# Designing a minibinder for a Nitriliruptor barrel protein

The target is a stress-response A/B barrel domain-containing protein from Nitriliruptor sp.

Target sequence, possibly one domain of the protein: MGIEARRLLVKGGRRAPAPIGPEASRPYPNARAPATGRPGPAGRTDPDPKESDVIWHVVRFDCTEVDEETRQELEASMAALADLDEVAWLRVARDVEEPTITGLLTVFTDVEALTRYRVHPEHLPVVERIKALGIPTVRLDIATDDEPADLP

Starting 70-residue minibinder: SPEIVAGFYRAMAALDRVDPSDQEAVYEVMTGVAALRKRAKREDPATFRRFSRGLERRIRRVAAYPFPYQ

All structures and outcomes here are computed predictions, and none has been tested by experiment.

1. What does E56Q+Y65D do to the starting binder? Predicted binding is reduced, so the start remains the incumbent. The pair removes a negative charge from the binder's third helix and puts one in place of an aromatic ring in its C-terminal tail. Neither design docks convincingly, so there are no reliable contacts to explain the difference.

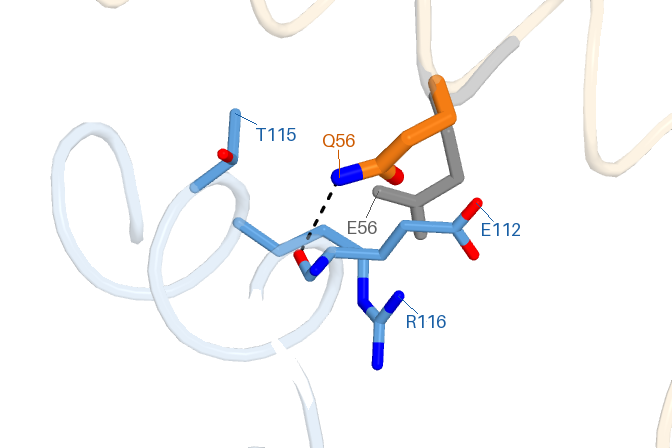
E56Q near target Glu112, Thr115 and Arg116, with the old binder overlaid on the new pose; close-ups show old side chains in gray, new ones in orange and target residues in blue. These views use one predicted model apiece and draw its polar contacts as dashes; the text goes by what most predictions agree on, which may be fewer bonds.

2. How does R37K+F67R fare? The calculation favors it, and it becomes the incumbent. A credible pose now appears. Lys37, in the binder's second helix, forms a salt bridge with target Glu112, while Arg67 in the tail lies against target Arg118 and Val119. Arginine's long side chain may pack well enough to offset the like charge of Arg118, though either substitution could be behind the gain.

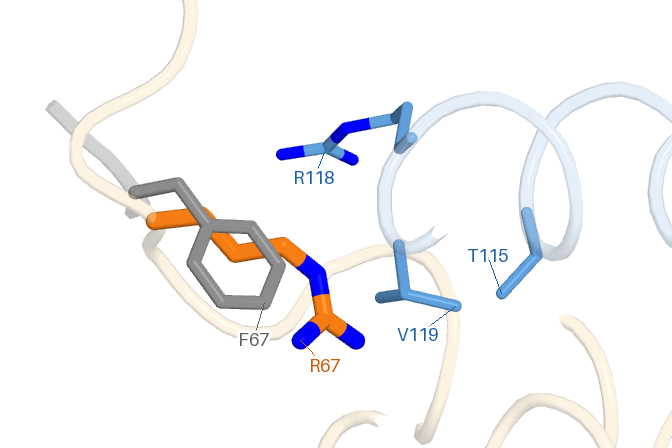
F67R beside target Thr115, Arg118 and Val119.

3. What about R53W+Y69D, in the third helix and tail? This pair is expected to enhance affinity and is carried forward. Binder Tyr69 only grazed target His123 and Val127. In a shifted pose, Asp69 makes a salt bridge with target Arg139, a hydrogen bond to Thr137 and a backbone hydrogen bond to His57. Binder Arg67 and Pro68 gain backbone hydrogen bonds to target Arg118, and binder Gln70 to target His57. Position 53 has no lasting contact either way, so anchoring the tail by charge is the likelier explanation.

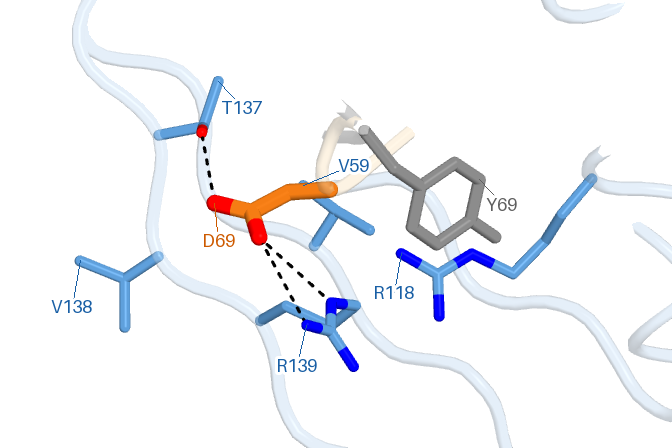
Y69D with target Arg118, Thr137 and Arg139, the old binder overlaid on the new pose.

4. What happens with M30I+V33A+K37E, all in the second helix? By the model, the variant is far less likely to bind, and it has no dependable pose. Binder Met30 lay across target Glu112, Thr115 and Arg116, while Val33 and Lys37 both met Glu112. Shortening the hydrophobic side chains probably costs packing, and Glu37 would face a like charge where there was a salt bridge. Their shares of the loss cannot be separated.

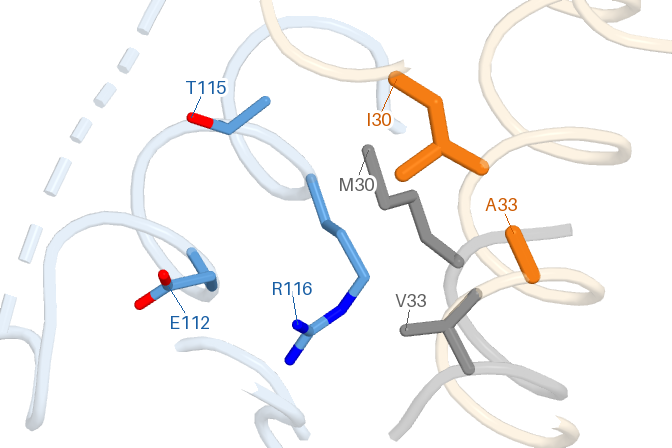
M30I and V33A next to target Glu112, Thr115 and Arg116.

5. How does the model judge R60A+Q70Y? It strongly disfavors the pair and cannot place the binder with confidence. Binder Arg60 had no regular partner, but the terminal Gln70 nestled against target Phe61, Val127 and Ile130, with backbone hydrogen bonds to His57, Tyr117 and His123. A rigid tyrosine ring may fit that pocket poorly.

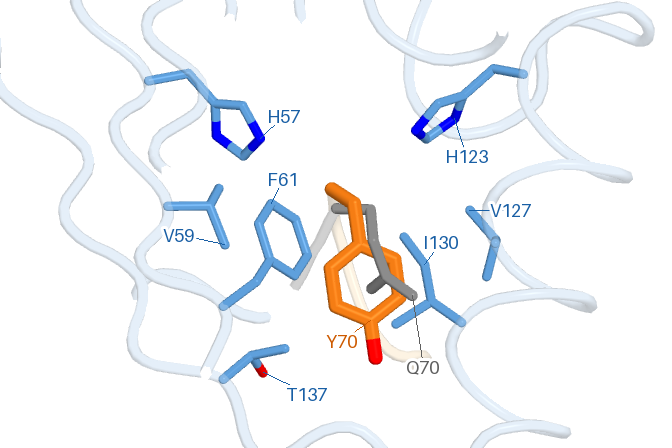
Q70Y among target His57, Phe61, His123, Val127 and Ile130.

6. Does M12Q+Q23L+Q70N change the picture? Predicted binding is improved, making this the new incumbent. In the second helix, Leu23 keeps glutamine's contact with target Val119 and adds Leu124, a natural hydrophobic match. Binder Asn70 retains the pocket packing and the backbone bond to target His123, but not those to His57 and Tyr117. Position 12 stays out of the interface. As the pose adjusts, binder Lys41 packs against target Glu51, and binder Asp69 loses its bond to target Thr137. Leu23 is a plausible contributor, though it is not tested alone.

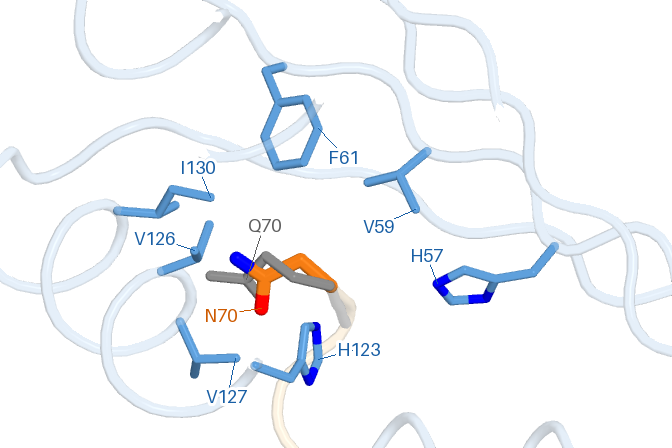
Q70N with target Phe61, His123, Val127 and Ile130.

7. What comes of M30F+R50K? Predicted binding is greatly reduced, and no reliable pose remains. Binder Arg50, in the third helix, had no steady contact, so suspicion falls on Met30. Its flexible side chain fitted along target Glu112, Thr115 and Arg116, a surface that a stiff ring may follow no better than the branched isoleucine of round 4.

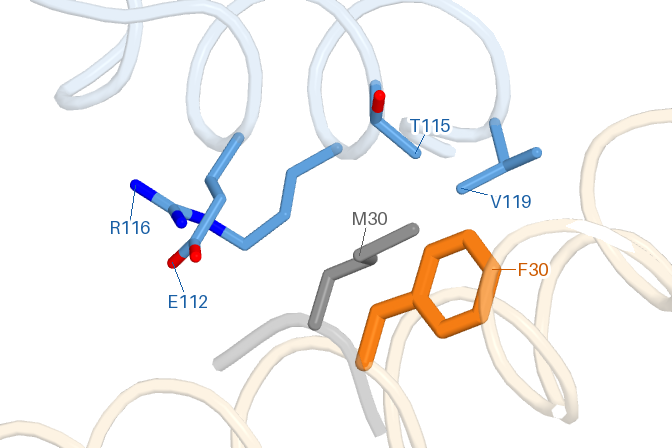
M30F against target Glu112, Thr115 and Arg116.

8. What is the effect of K41V+F48D, in the second and third helices? The pair is expected to reduce affinity sharply. Valine cannot replace binder Lys41's salt bridge with target Glu51, and binder Asp48 loses the slight contact phenylalanine had with that same acidic residue. The binder also moves: its Tyr27 leaves target Glu86 and Arg116 and meets Pro121. Losing a charge anchor may thus disturb contacts several helical turns away.

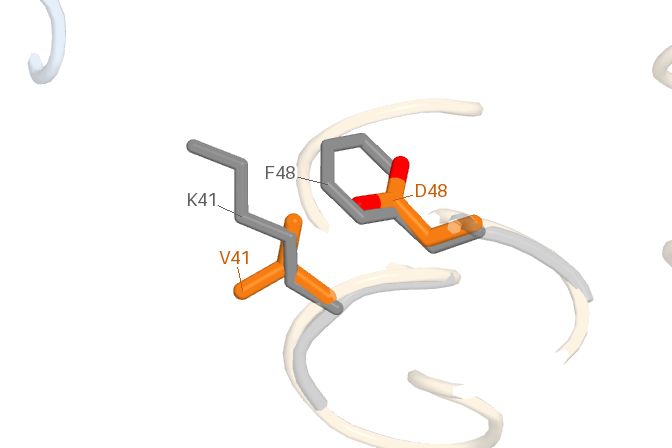
K41V and F48D, the old binder overlaid on the new pose, with no target residue near enough to draw.

9. Where does F48H+I59Q+N70A lead? The calculation heavily disfavors it and finds no trustworthy pose. Ile59, in the binder's third helix, rested on target Val111 and Glu112, and glutamine makes that contact more polar. Alanine at the binder's terminus offers little to fill the pocket by target Phe61, Val127 and Ile130. Either could matter more than binder Phe48, which only brushed the target.

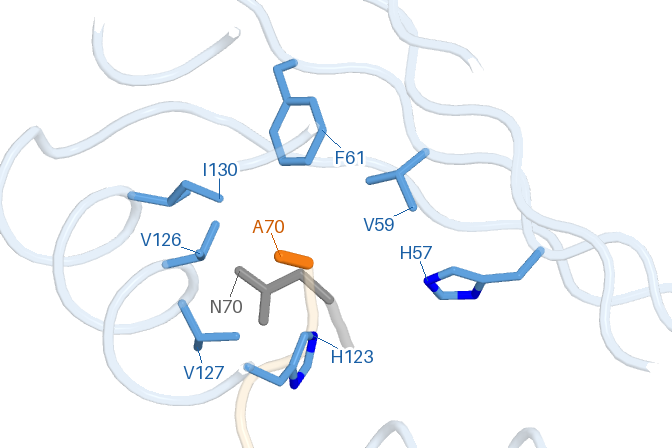
N70A with target Phe61, His123, Val127 and Ile130.

10. What do two second-helix substitutions, E24R+A34S, bring? The variant is more likely to bind, by the model, and takes over as incumbent. Binder Ala34 sat just within reach of target Glu112 and Arg116. Serine adds a hydroxyl with little bulk and, in a shifted pose, hydrogen-bonds to Arg116. That bond is the visible gain, although the charge reversal at binder position 24 could contribute without any lasting contact.

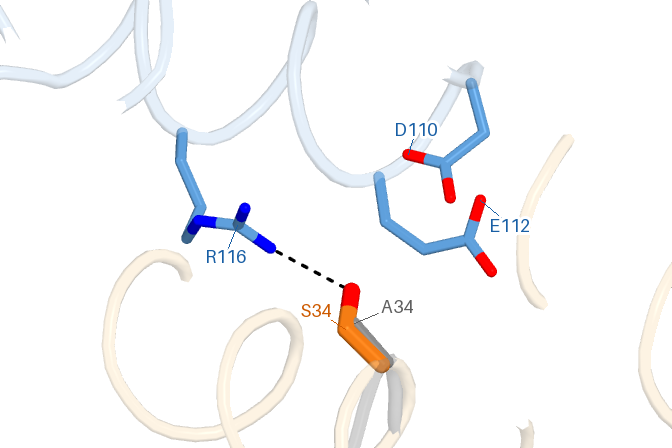
A34S near target Asp110, Glu112 and Arg116, the old binder overlaid on the new pose.

11. How about R10F+V29Y+W53N, one substitution per helix? Predicted binding falls steeply, and the pose becomes uncertain. None of these binder positions had a steady contact with the target, so the interface does not explain the result. The substitutions may instead disturb how the binder's own helices pack.

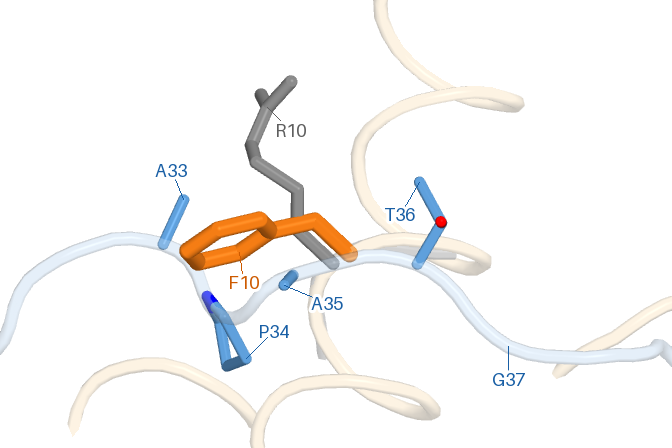
R10F near target Ala33, Pro34 and Ala35, the variant overlaid on the earlier design's pose.

12. What does the calculation make of R10M+Y27V? It strongly disfavors the pair, which has no convincing pose. Binder Arg10 lay outside the interface, but Tyr27 in the second helix hydrogen-bonded to target Glu86 and packed against Glu86, Arg116, Val119 and His120. Valine has neither the reach nor the hydroxyl for this job, although position 10 also changed in the previous loss and cannot be cleared.

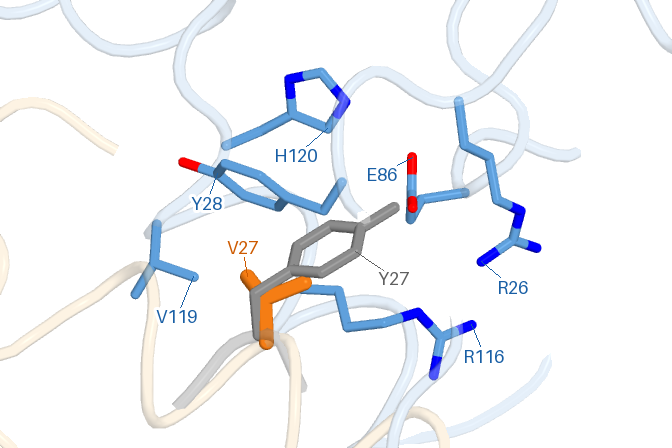
Y27V with target Glu86, Arg116, Val119 and His120, the variant overlaid on the earlier design's pose.

13. How does L23D+R67A compare with the incumbent? It is expected to reduce affinity substantially. Binder Asp23 still meets target Val119 but loses Leu124, and its charge is ill suited to that hydrophobic patch. Binder Ala67 only skims target Arg118 and Arg139, without arginine's packing or backbone bond. The pose changes, costing binder Pro68 its bond to target Arg118 and loosening the packing of binder Val26 and Tyr27. New third-helix contacts with target Pro49 and Asp53 evidently do not compensate.

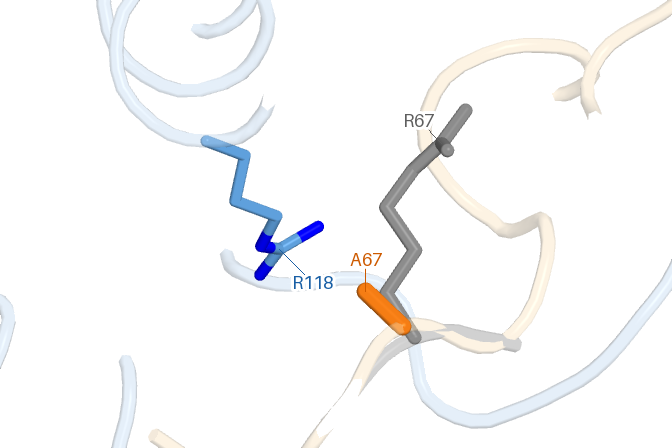
R67A beside target Arg118, the old binder overlaid on the new pose.

14. And E28T+R49L+F51H, across the second and third helices? Predicted binding is essentially unchanged, so the incumbent stays. Binder Arg49 had only a glancing contact with target Arg44 and Asp46, which leucine drops, and positions 28 and 51 have no regular partner before or after. Although the pose shifts, these side chains appear to contribute little to the interface.

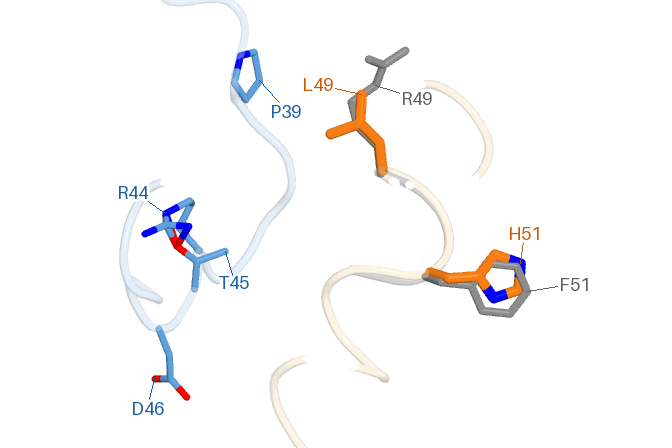
R49L and F51H near target Pro39, Arg44, Thr45 and Asp46.

15. What follows from A13I+Y27A+F51M? The model finds the variant much less likely to bind and cannot settle on a pose. Binder positions 13 and 51 were not in steady contact, whereas alanine at 27 removes both the ring that lay against target Arg116, Val119 and His120 and the hydroxyl available to Glu86. Tyr27 is again the likeliest source of the loss, this time with Arg10 intact.

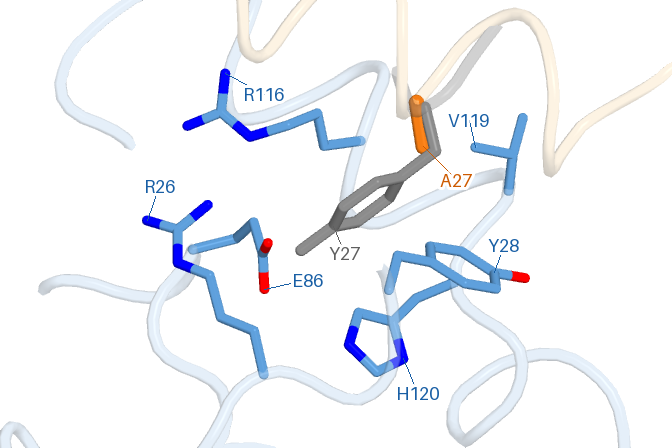
Y27A with target Glu86, Arg116, Val119 and His120, the variant overlaid on the earlier design's pose.

16. What does R17K+E56Q do? Predicted binding is reduced. Binder Glu56 sat near the like charge of target Glu112, so neutralizing it might seem helpful. Yet Gln56 makes only marginal contact with target Val111, and in the altered pose binder Asp69 loses its backbone bond to target Arg139. Position 17 stays clear of the target. E56Q was also part of round 1's loss, but the contacts give no firm reason.

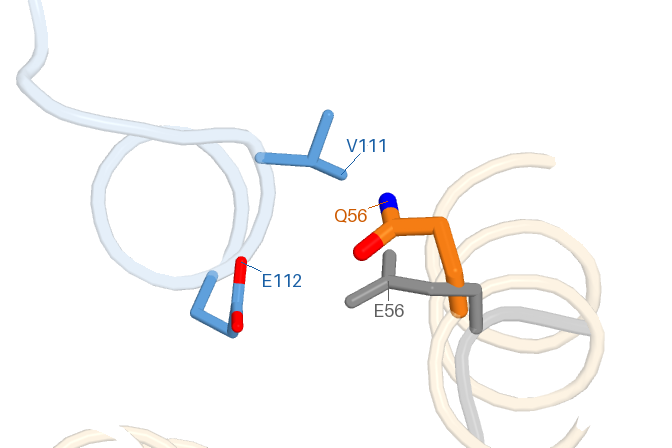
E56Q beside target Val111 and Glu112.

17. What is the verdict on Y9E+Y27H? The calculation disfavors it by a wide margin. Binder His27 keeps a ring against target Arg116, Val119 and His120 but no longer reaches Glu86. The pose moves, and binder Met30 loses its backbone bond to target Arg116 while binder Arg60 picks up target Pro49. A ring alone seems insufficient at 27, though replacing Tyr9, away from the interface, could also affect the binder's fold.

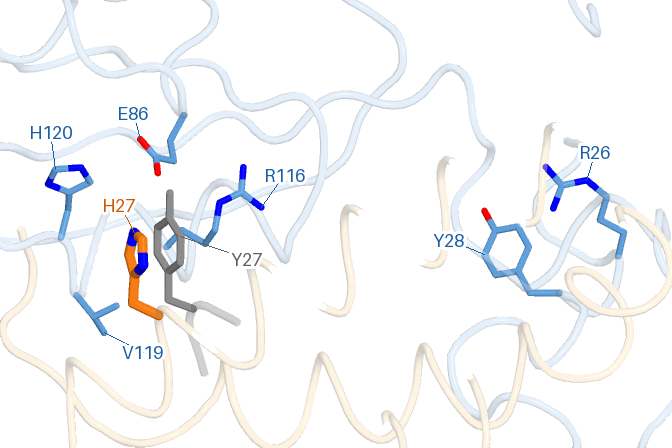
Y27H with target Glu86, Arg116, Val119 and His120.

18. How do the substitutions L23I+E28D+I59F play out? They are expected to reduce affinity markedly. Binder Ile23 keeps leucine's partners, and position 28 still has none. The bulkier Phe59 trades target Val111 for Thr115 while staying on Glu112, and may push the binder out of register. Binder Met30 loses its packing on target Glu112 and its backbone bond to Arg116, and binder Arg67 its backbone bond to target Arg118. Fresh contacts with target Pro121 and a hydrogen bond from binder Ser34 to target Glu112 apparently fall short of replacing them.

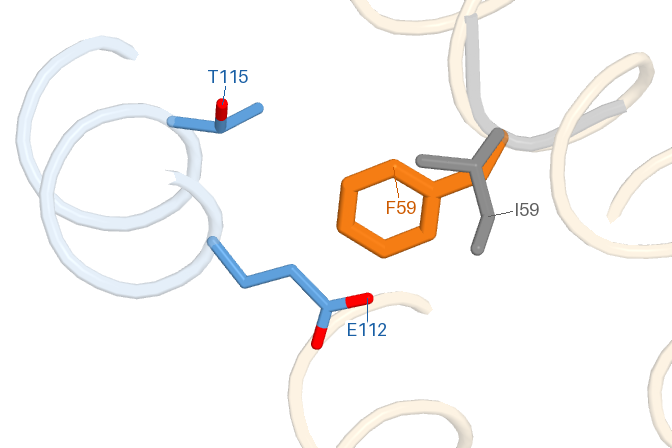
I59F against target Glu112 and Thr115, the old binder overlaid on the new pose.

19. What results from T31A+D69Y+N70F? The variant is far less likely to bind, by the model. Binder position 31 only grazes target Arg116 either way. Binder Phe70 spreads over more hydrophobic surface, including target Val59, Leu104 and Val126, but loses Ile130 and the backbone bond to His123. Binder Tyr69 keeps a backbone bond to target Arg139 but gives up the salt bridge. In the shifted pose, binder Arg67 comes off target Arg118 and binder Met30 loses its bond to target Arg116. Extra hydrophobic contact seems a poor trade for these polar anchors.

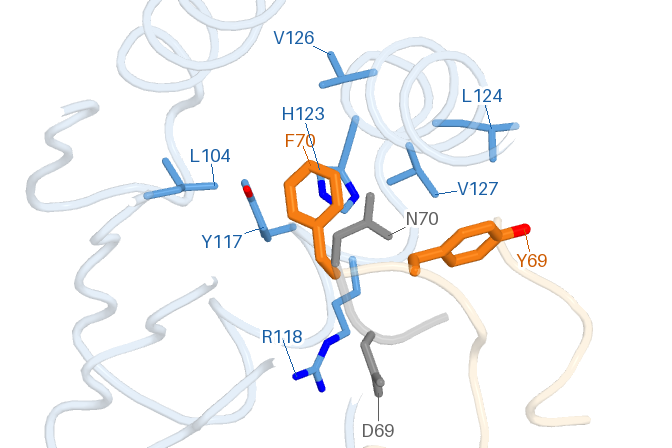
D69Y and N70F with target Leu104, Arg118, His123 and Val127, the old binder overlaid on the new pose.

The best design overall is the incumbent from round 10. It carries M12Q+Q23L+E24R+A34S+R37K+R53W+F67R+Y69D+Q70N, has a confidently modelled interface, and is predicted to bind far better than the start.

Final sequence: SPEIVAGFYRAQAALDRVDPSDLRAVYEVMTGVSALKKRAKREDPATFRRFSWGLERRIRRVAAYPRPDN

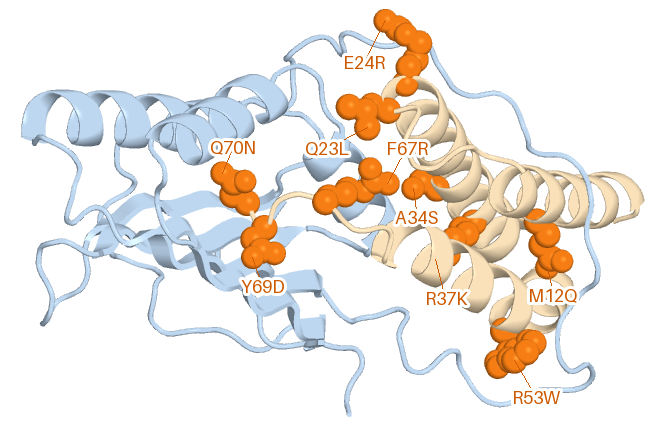
The whole final complex, with the target pale blue, the binder pale orange and the side chains that differ from the start shown as orange spheres.

What does this target want from a binder? The predictions favor a helix laid along the target's surface from Glu112 to Leu124, with a tail reaching the neighboring strands. No substitution was tried alone, so each preference is an inference.

On the binder's second helix, the model favors hydrophobic Leu23 against target Val119 and Leu124, and a tyrosine at 27 that packs while hydrogen-bonding to target Glu86. Flexible Met30 follows target Glu112, Thr115 and Arg116, flanked by binder Val26 and Val33. A small polar serine at 34 suits target Arg116, and lysines at 37 and 41 pair with target Glu112 and Glu51. On the third helix, the medium-sized, hydrophobic Ile59 covers target Val111.

In the binder's tail, the favored arrangement has Arg67 and Pro68 along target Arg118, an acidic residue at 69 facing target Arg139, and a modest amide at 70 in the pocket by target Phe61, Val127 and Ile130.

The predictions argue against shrinking binder Tyr27 or Arg67, replacing Met30 with a branched or aromatic residue, putting an acid at 23, breaking the salt bridges, or placing rings at 59, 69 and 70. Even positions away from the target call for care, since changing only those can still cost the predicted pose.